Researcher: An arginine on the target reaches both contacting helices of this 94-residue minibinder. The target is a TIGR03826 family flagellar region protein from Halobacillus, or possibly one domain of it.

Target sequence: MAELANCPRCHALFMKGPAIVCNDCVKREEEDFQLVYSFVRKKENRTAAIPDIVRKTGVEEYKIREFVKSKRLHPAQFPALSYGCERCGADIRVGRLCEDCTISIRSGVQMQDELDYLEACNKKEGLGPVTYYTVNDDNR

Starting binder: SRYEDERAIEILYIMSGAFLQFLQDPNASAEDFVKSNEEKVRTIRDLGMPTEKLDKLLESVLKAADNPNELDKIYEEFMDISDEMIYDMQRAMQ

Predicted complex (target, then binder):
């Protein structure tokens, strides 16, 4: 059931349903996309970096990054474009996290396991074989 | 089907990037580029899309292999064909 809400971008009152922004903001986003796309689809501009696109089109960087993340500006088409890693903001072209953040999360889990092992060894005061979770067999 | 249209669109995106790389590499082989992309066009045809314009475009690449100005024109033609095909497929999915 549609309900009245304020548009999160322009704060105008609108009927919220499947659309989460008002019609004017949807139209403005589409206009911004067409400005960017008409610029980048030209051969000489296919490798343009985001700052150049902002300068030439006037479209704000966060909108361009959102077009890339949503695949409206597909990374296979536009190799110089990227969007932000959800954890650190680093440029990525696929997925949600950059390689460094993916490794950092995995290493943090492995480090906690090693700390738990060392704590167990200290309580026993004996020496046992060191057991590591060195294999990612639980990738289900 | 919607699944087949989405796959064809992805292939067109890949072809446009491959075309750009071909234009930017002075040592790239037009024959290798065409052979690789003929397989992609065949896949698009197998997905049910008309590919006559793409087939003719790839023939034009071979004829223009030593002429950068002609290759630039063919690239622009490819982008026009690709945009039209994507537009038609996206309308059908709605």
């Amino acid at each position: 059931m549609a309900e009245l809400a304020n548009c999160p971008r322009c704060h105008a009152l609108f009927m919220k349903g499947p659309a989460i922004v008002c019609n004017d903001c949807v139209k403005r986003e589409e206009e911004d996309f067409q400005l960017v796309y008409s610029f980048v689809r030209k051969k000489e501009n296919r490798t343009a970096a985001i700052p150049d696109i902002v300068r030439k089109t006037g479209v704000e960087e966060y909108k361009i990054r959102e077009f890339v993340k949503s695949k409206r500006l597909h990374p296979a088409q536009f190799p110089a474009l990227s969007y932000g890693c959800e954890r650190c903001g680093a440029d990525i072209r696929v997925g949600r996290l950059c390689e460094d953040c993916t490794i950092s999360i995995r290493s943090g889990v492995q480090m906690q396991d090693e700390l738990d092992y060392l704590e167990a060894c200290n309580k026993k005061e004996g020496l046992g074989p060191v057991t590591y979770y060195t294999v990612n067999d639980d990738n289900r | 089907s919607r699944y087949e249209d989405e796959r064809a669109i992805e292939i067109l995106y890949i072809m446009s990037g491959a075309f750009l790389q071909f234009l930017q590499d002075p040592n790239a082989s037009a024959e290798d580029f065409v052979k690789s992309n003929e397989e992609k066009v065949r896949t698009i045809r197998d997905l049910g899309m008309p590919t006559e314009k793409l087939d003719k475009l790839l023939e034009s690449v071979l004829k223009a292999a030593d002429n950068p100005n002609e290759l630039d024109k063919i690239y622009e033609e490819f982008m026009d064909i690709s945009d039209e095909m994507i537009y038609d497929m996206q309308r059908a999915m709605q």

How do they meet?

Modeller: That arginine is Arg46, contacted by binder Ser16 and Leu20 on helix 1 and Tyr75 on helix 4. Binder Tyr13 rests against target His74 and Gln77. Along helix 4, Asp72 pairs with target Lys43, and Asp80 and Asp83 with target Arg41. All structures and binding changes here come from computer prediction, not measurement.

Researcher: With that design as the baseline, what does E10H+D72E do?

Modeller: It is predicted to be damaging. Binder Glu10 has no stable partner, while Asp72 forms a salt bridge with target Lys43. Glutamate keeps that charge with a longer reach, but the variant has no reliable pose, so the cause is unclear.

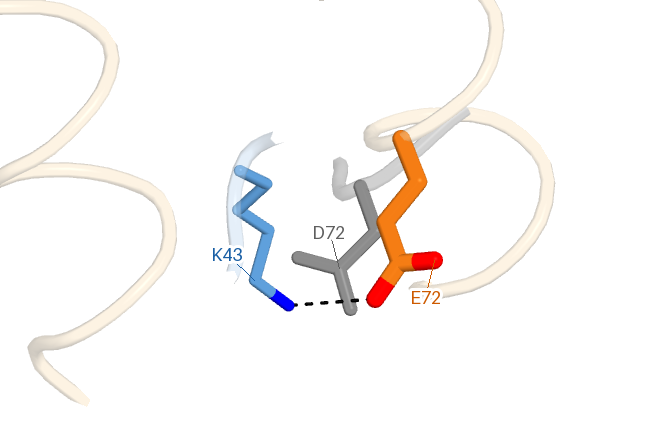
D72E beside target Lys43, with the old side chain gray, the new one orange and target residues blue. In every panel, a dashed line is a polar contact in that particular model; some don't hold up in repeat predictions, and the text doesn't count them.

Researcher: What about Y13T+G17V, both in helix 1?

Modeller: Predicted binding is weaker. Threonine probably cannot cover target His74 and Gln77 as the tyrosine ring does, and valine adds bulk where glycine grazes target Arg46 and Ala76. No dependable pose emerges to distinguish these effects.

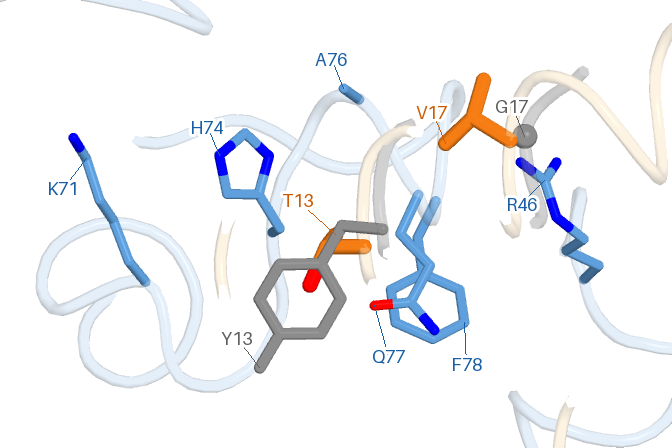
Y13T+G17V near target Arg46, His74, Ala76 and Gln77.

Researcher: And Q24L+D80Q?

Modeller: The pair is predicted to be deleterious, with uncertain placement. Binder Gln24 only brushes target Thr47, whereas Asp80 forms a salt bridge with target Arg41. Losing that charge is a plausible cause, though it is not isolated.

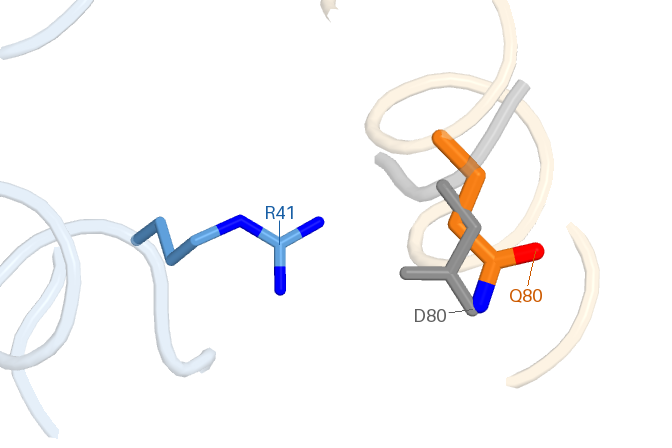
D80Q beside target Arg41.

Researcher: How does Y13Q+M79D fare?

Modeller: Predicted binding is weaker, and the complex is poorly defined. The binder gives up the ring against target His74 and Gln77 and the methionine against target Arg41. Aspartate could attract arginine, but may not replace that packing.

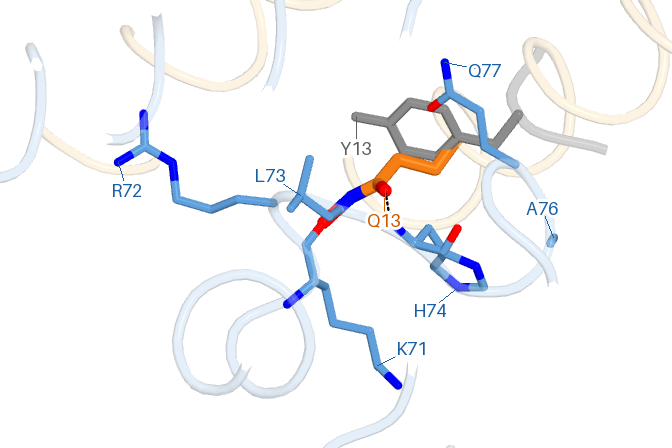
Y13Q near target His74, Ala76 and Gln77.

Researcher: What happens with E10S+Q24Y?

Modeller: It is predicted to be damaging. Neither helix 1 position has much contact in the baseline, and the variant yields no trustworthy pose, so the contacts do not explain the loss.

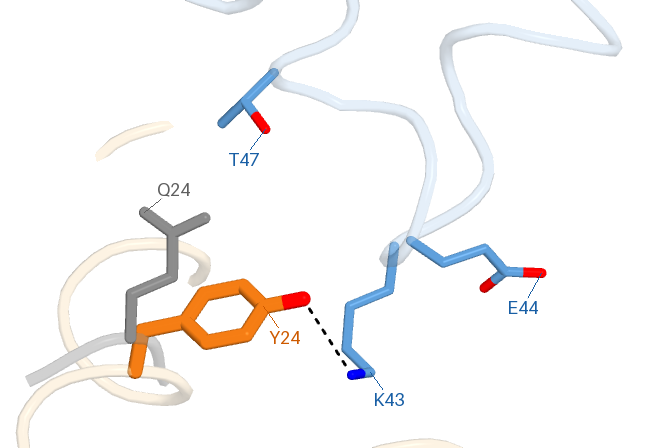
Q24Y near target Lys43, Glu44 and Thr47.

Researcher: And L20Y+N69K?

Modeller: Predicted binding is much stronger, and this becomes the baseline. Binder Leu20 lies against target Arg46 and Pro79; in a shifted pose, Tyr20 spans target Lys43, Arg46 and Thr47, while binder Tyr75 stops packing against that arginine. An aromatic ring suits the long carbon chains and positive tips of lysine and arginine. Position 69 on helix 4 has no lasting contact before or after, so Tyr20 is the likelier contributor, although the mutations come together.

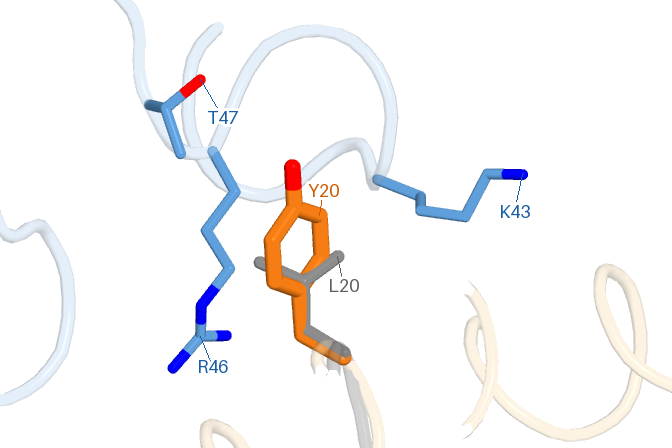
L20Y with target Lys43, Arg46 and Thr47, the old binder overlaid on the new pose.

Researcher: What does E10D+E76F do?

Modeller: It is predicted to be strongly deleterious. Binder Glu10 still lacks a partner, and Glu76 now only skims target Arg41. Phenylalanine removes an acid beside a basic patch, which may matter, but no reliable pose supports that reading.

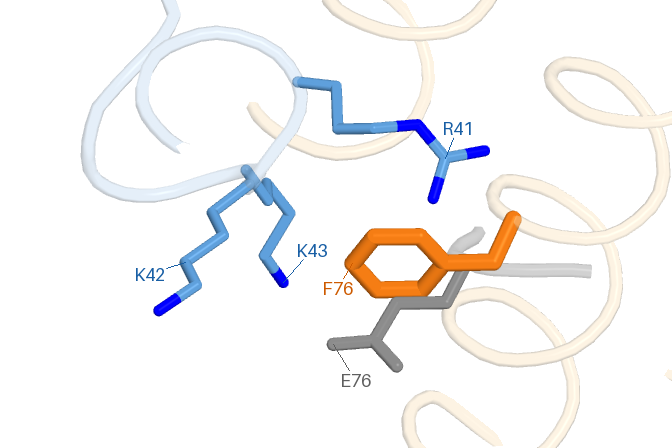
E76F near target Arg41, Lys42 and Lys43.

Researcher: How about Q24E+A64S?

Modeller: It is predicted to be neutral, so the baseline stays. Binder Glu24 turns a glancing contact with target Lys43 into a salt bridge, while position 64 on helix 3 stays out of contact. The new charge pair may only repay the cost of shedding water.

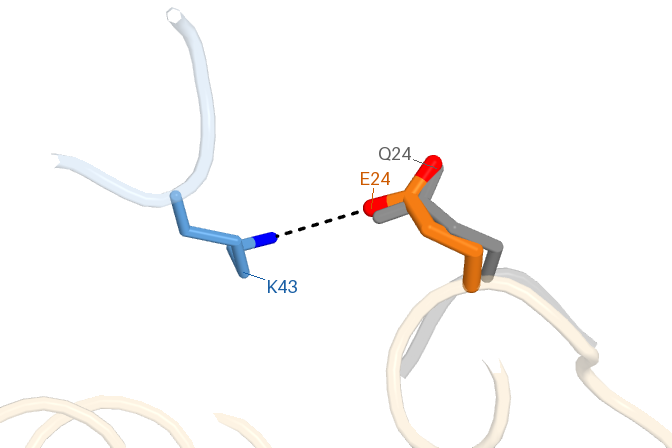
Q24E beside target Lys43.

Researcher: And R2L+Y20R?

Modeller: Predicted binding is much weaker, with no convincing pose. Binder Arg2 has no regular contact, but Tyr20 lies against target Lys43, Arg46 and Thr47. Arginine there removes the ring and probably brings positive charges together.

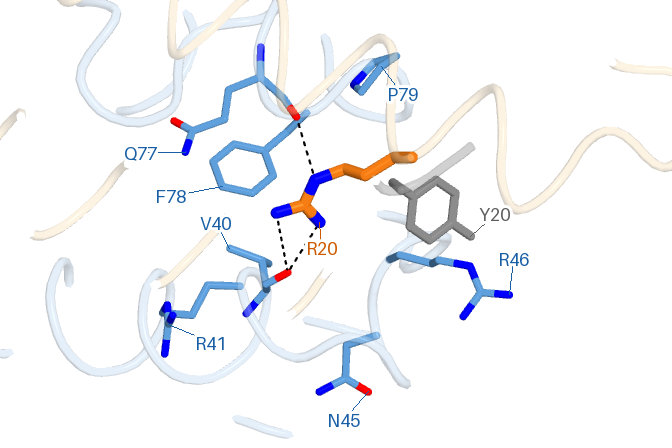
Y20R near target Arg41, Arg46, Gln77 and Pro79.

Researcher: What about D83I+Q90N, both in helix 4?

Modeller: The pair is predicted to be highly advantageous and joins the baseline. Binder Ile83 keeps the packing against target Tyr37 but gives up aspartate's hydrogen bond to it and the salt bridge to target Arg41. Binder Asn90 gains only a faint touch on target Lys71.

The pose shifts: binder Tyr13, Ser16 and Glu76 gain packing against target Ala76, Gln77 and Arg41 respectively, while binder Met79 leaves that arginine. A nonpolar side chain against the target's ring may let the whole interface settle better.

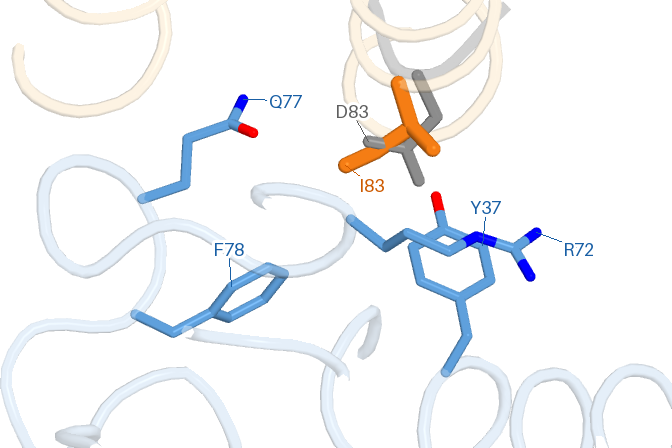
D83I with target Tyr37, Arg72, Gln77 and Phe78, the old binder overlaid on the new pose.

Researcher: How does G17W+D72E fare?

Modeller: It is predicted to be tolerated, with no clear gain, and is not kept. Where glycine offers little, binder Trp17 lies against target Arg46 and Pro79 and hydrogen-bonds to the backbone of target Ala76. Binder Glu72 still touches target Lys43, but loses the salt bridge and approaches the target's like-charged Glu44. Gains and losses may cancel.

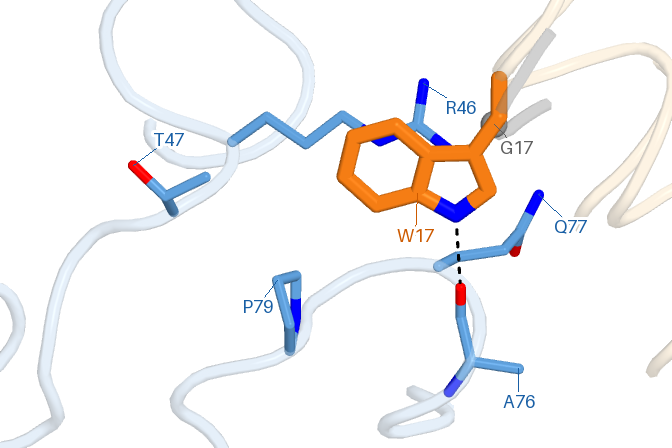
G17W near target Arg46, Ala76 and Pro79.

Researcher: And S16Y+Y75D?

Modeller: Predicted binding is much weaker. Binder Ser16 and Tyr75 both hydrogen-bond to target Arg46 in the baseline. In the variant, Asp75 forms a salt bridge with it and Tyr16 lies against target Ala76 and Gln77. But the pose moves, pulling binder Tyr20 off target Lys43 and Arg46, and binder Leu23 off that lysine. The lost packing probably outweighs the new contacts.

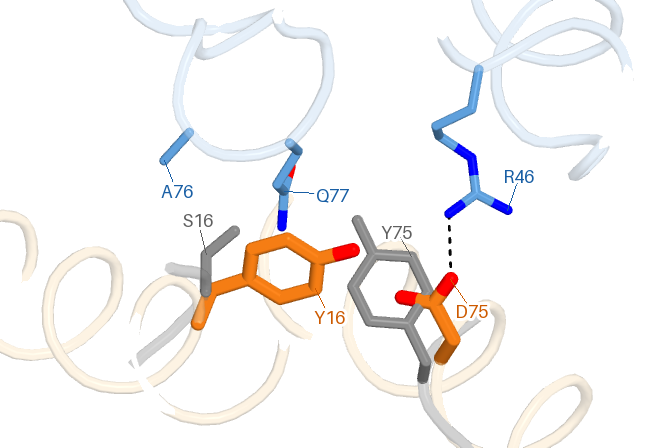
S16Y+Y75D with target Arg46, Ala76 and Gln77, the old binder overlaid on the new pose.

Researcher: What happens with S60I+I83D?

Modeller: It is predicted to be deleterious. Position 60 on helix 3 has no persistent contact either way. Binder Asp83 regains its bonds to target Tyr37 and Arg41, but the pose shifts, and binder Tyr13, Ser16 and Asp72 each lose some packing. This fits the idea that isoleucine supports a better overall arrangement.

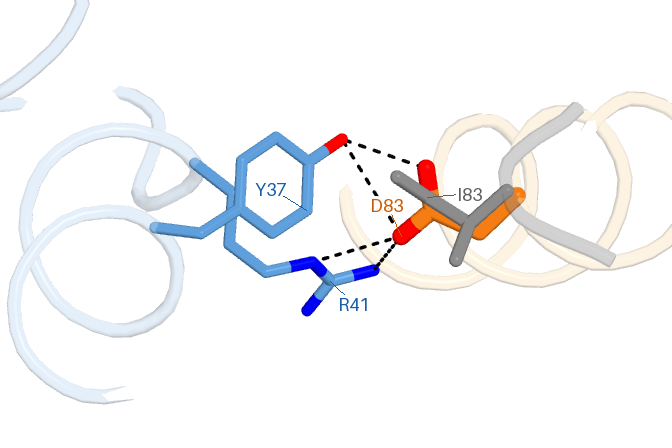
I83D with target Tyr37 and Arg41, the old binder overlaid on the new pose.

Researcher: And Y20L+D80I?

Modeller: It is predicted to be severely damaging, leaving the pose unresolved. Leucine removes the ring against target Lys43 and Arg46, and isoleucine cannot reproduce aspartate's side-chain hydrogen bond to target Tyr37 or its salt bridge to target Arg41. Either loss could contribute.

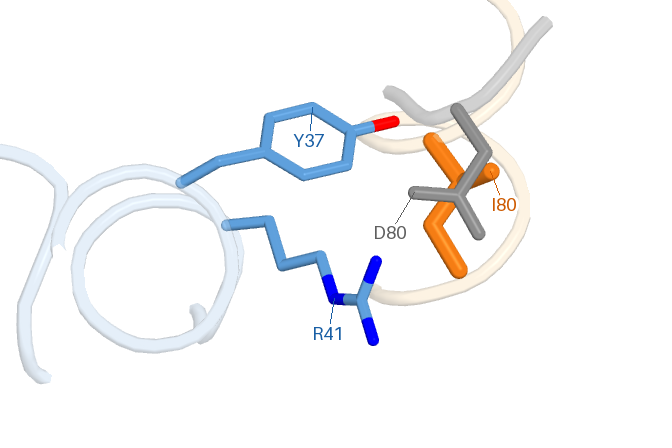
D80I beside target Tyr37 and Arg41.

Researcher: What does Y13L+I83D do?

Modeller: Predicted binding is weaker. Binder Leu13 reaches target His74 but not Ala76 or Gln77, which tyrosine also covers. Binder Asp83 again recovers its polar bonds in a shifted pose, and binder Ser16 and Glu76 lose packing. Both variants restoring aspartate fall behind, which implicates it without isolating it.

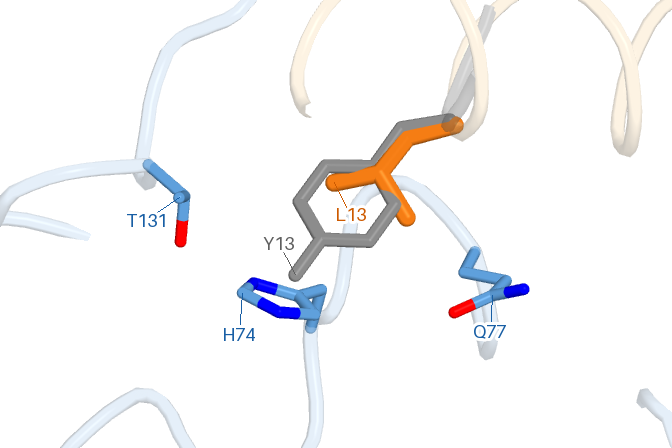
Y13L with target His74, Gln77 and Thr131, the old binder overlaid on the new pose.

Researcher: How about Q24E+E77Y?

Modeller: It is predicted to be strongly deleterious. Binder Glu24 again pairs with target Lys43, and position 77 on helix 4 only grazes target Arg41 with either side chain. Binder Glu76 comes near target Glu44, a possible repulsion, but the contacts hardly explain so large a loss. Q24E appears tolerated on an earlier baseline, which casts suspicion on E77Y.

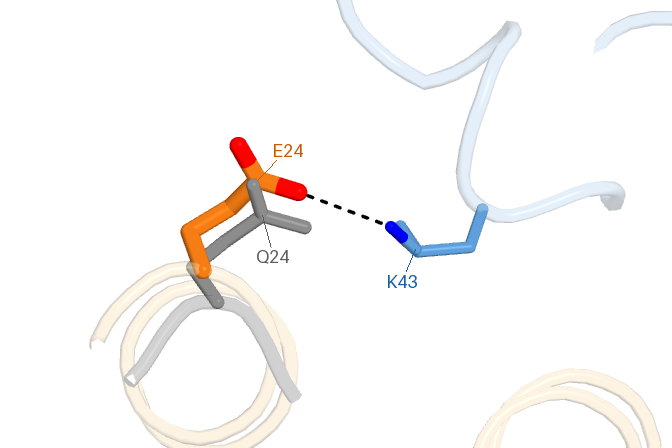
Q24E beside target Lys43.

Researcher: And S16Y+E76S?

Modeller: Predicted binding is much weaker, with no reliable placement. Tyrosine may crowd the spot where binder Ser16 meets target Arg46 and Gln77. Serine at 76 lacks the length and charge with which glutamate lies along target Arg41 and Lys42 and pairs with the arginine.

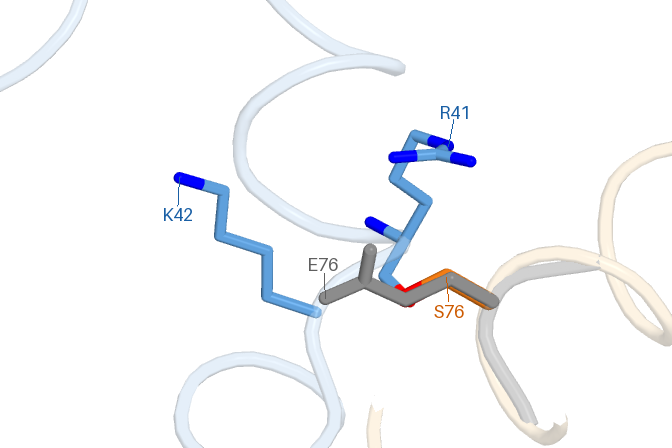
E76S with target Arg41 and Lys42, the variant overlaid on the baseline's pose.

Researcher: Which design comes out best overall?

Modeller: The one carrying L20Y+N69K+D83I+Q90N. Its predicted binding is much stronger than the starting design's, and its interface is modelled with confidence.

Final binder: SRYEDERAIEILYIMSGAFYQFLQDPNASAEDFVKSNEEKVRTIRDLGMPTEKLDKLLESVLKAADNPKELDKIYEEFMDISIEMIYDMNRAMQ

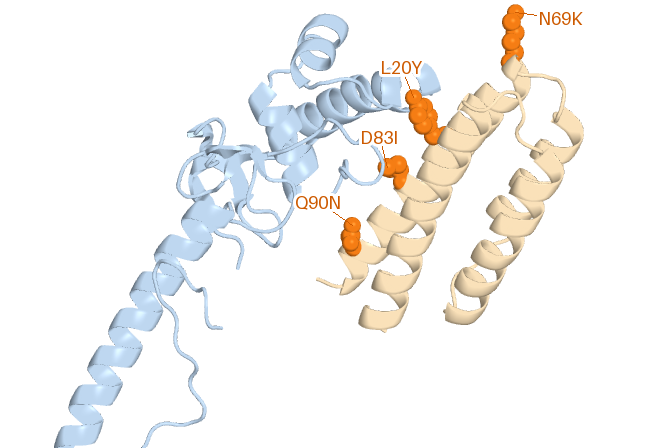
The whole final complex, with the target pale blue, the binder pale orange and side chains that differ from the start as orange spheres.

Researcher: So what does this target want from a binder?

Modeller: On helix 1, the predictions favor broad packing: Tyr13 across target His74, Ala76 and Gln77, Tyr20 against target Lys43 and Arg46, and Leu23 beside that lysine. Position 16 seems best small and polar, hydrogen-bonding to target Arg46.

On helix 4, they favor acids facing positive charges, with Asp72 at target Lys43, and Glu76 and Asp80 at target Arg41. Tyr75 adds a hydrogen bond to target Arg46. Nonpolar side chains complete the face, Met79 against target Gln77 and Phe78, and Ile83 against target Tyr37.

They argue against a positive charge at binder position 20, tyrosine at 16, smaller residues at 13, aspartate at 83, and removing the acids at 76, 77 or 80. These preferences are inferred from paired mutations. Together they suggest that an extra salt bridge is worth little here if it costs the surrounding packing.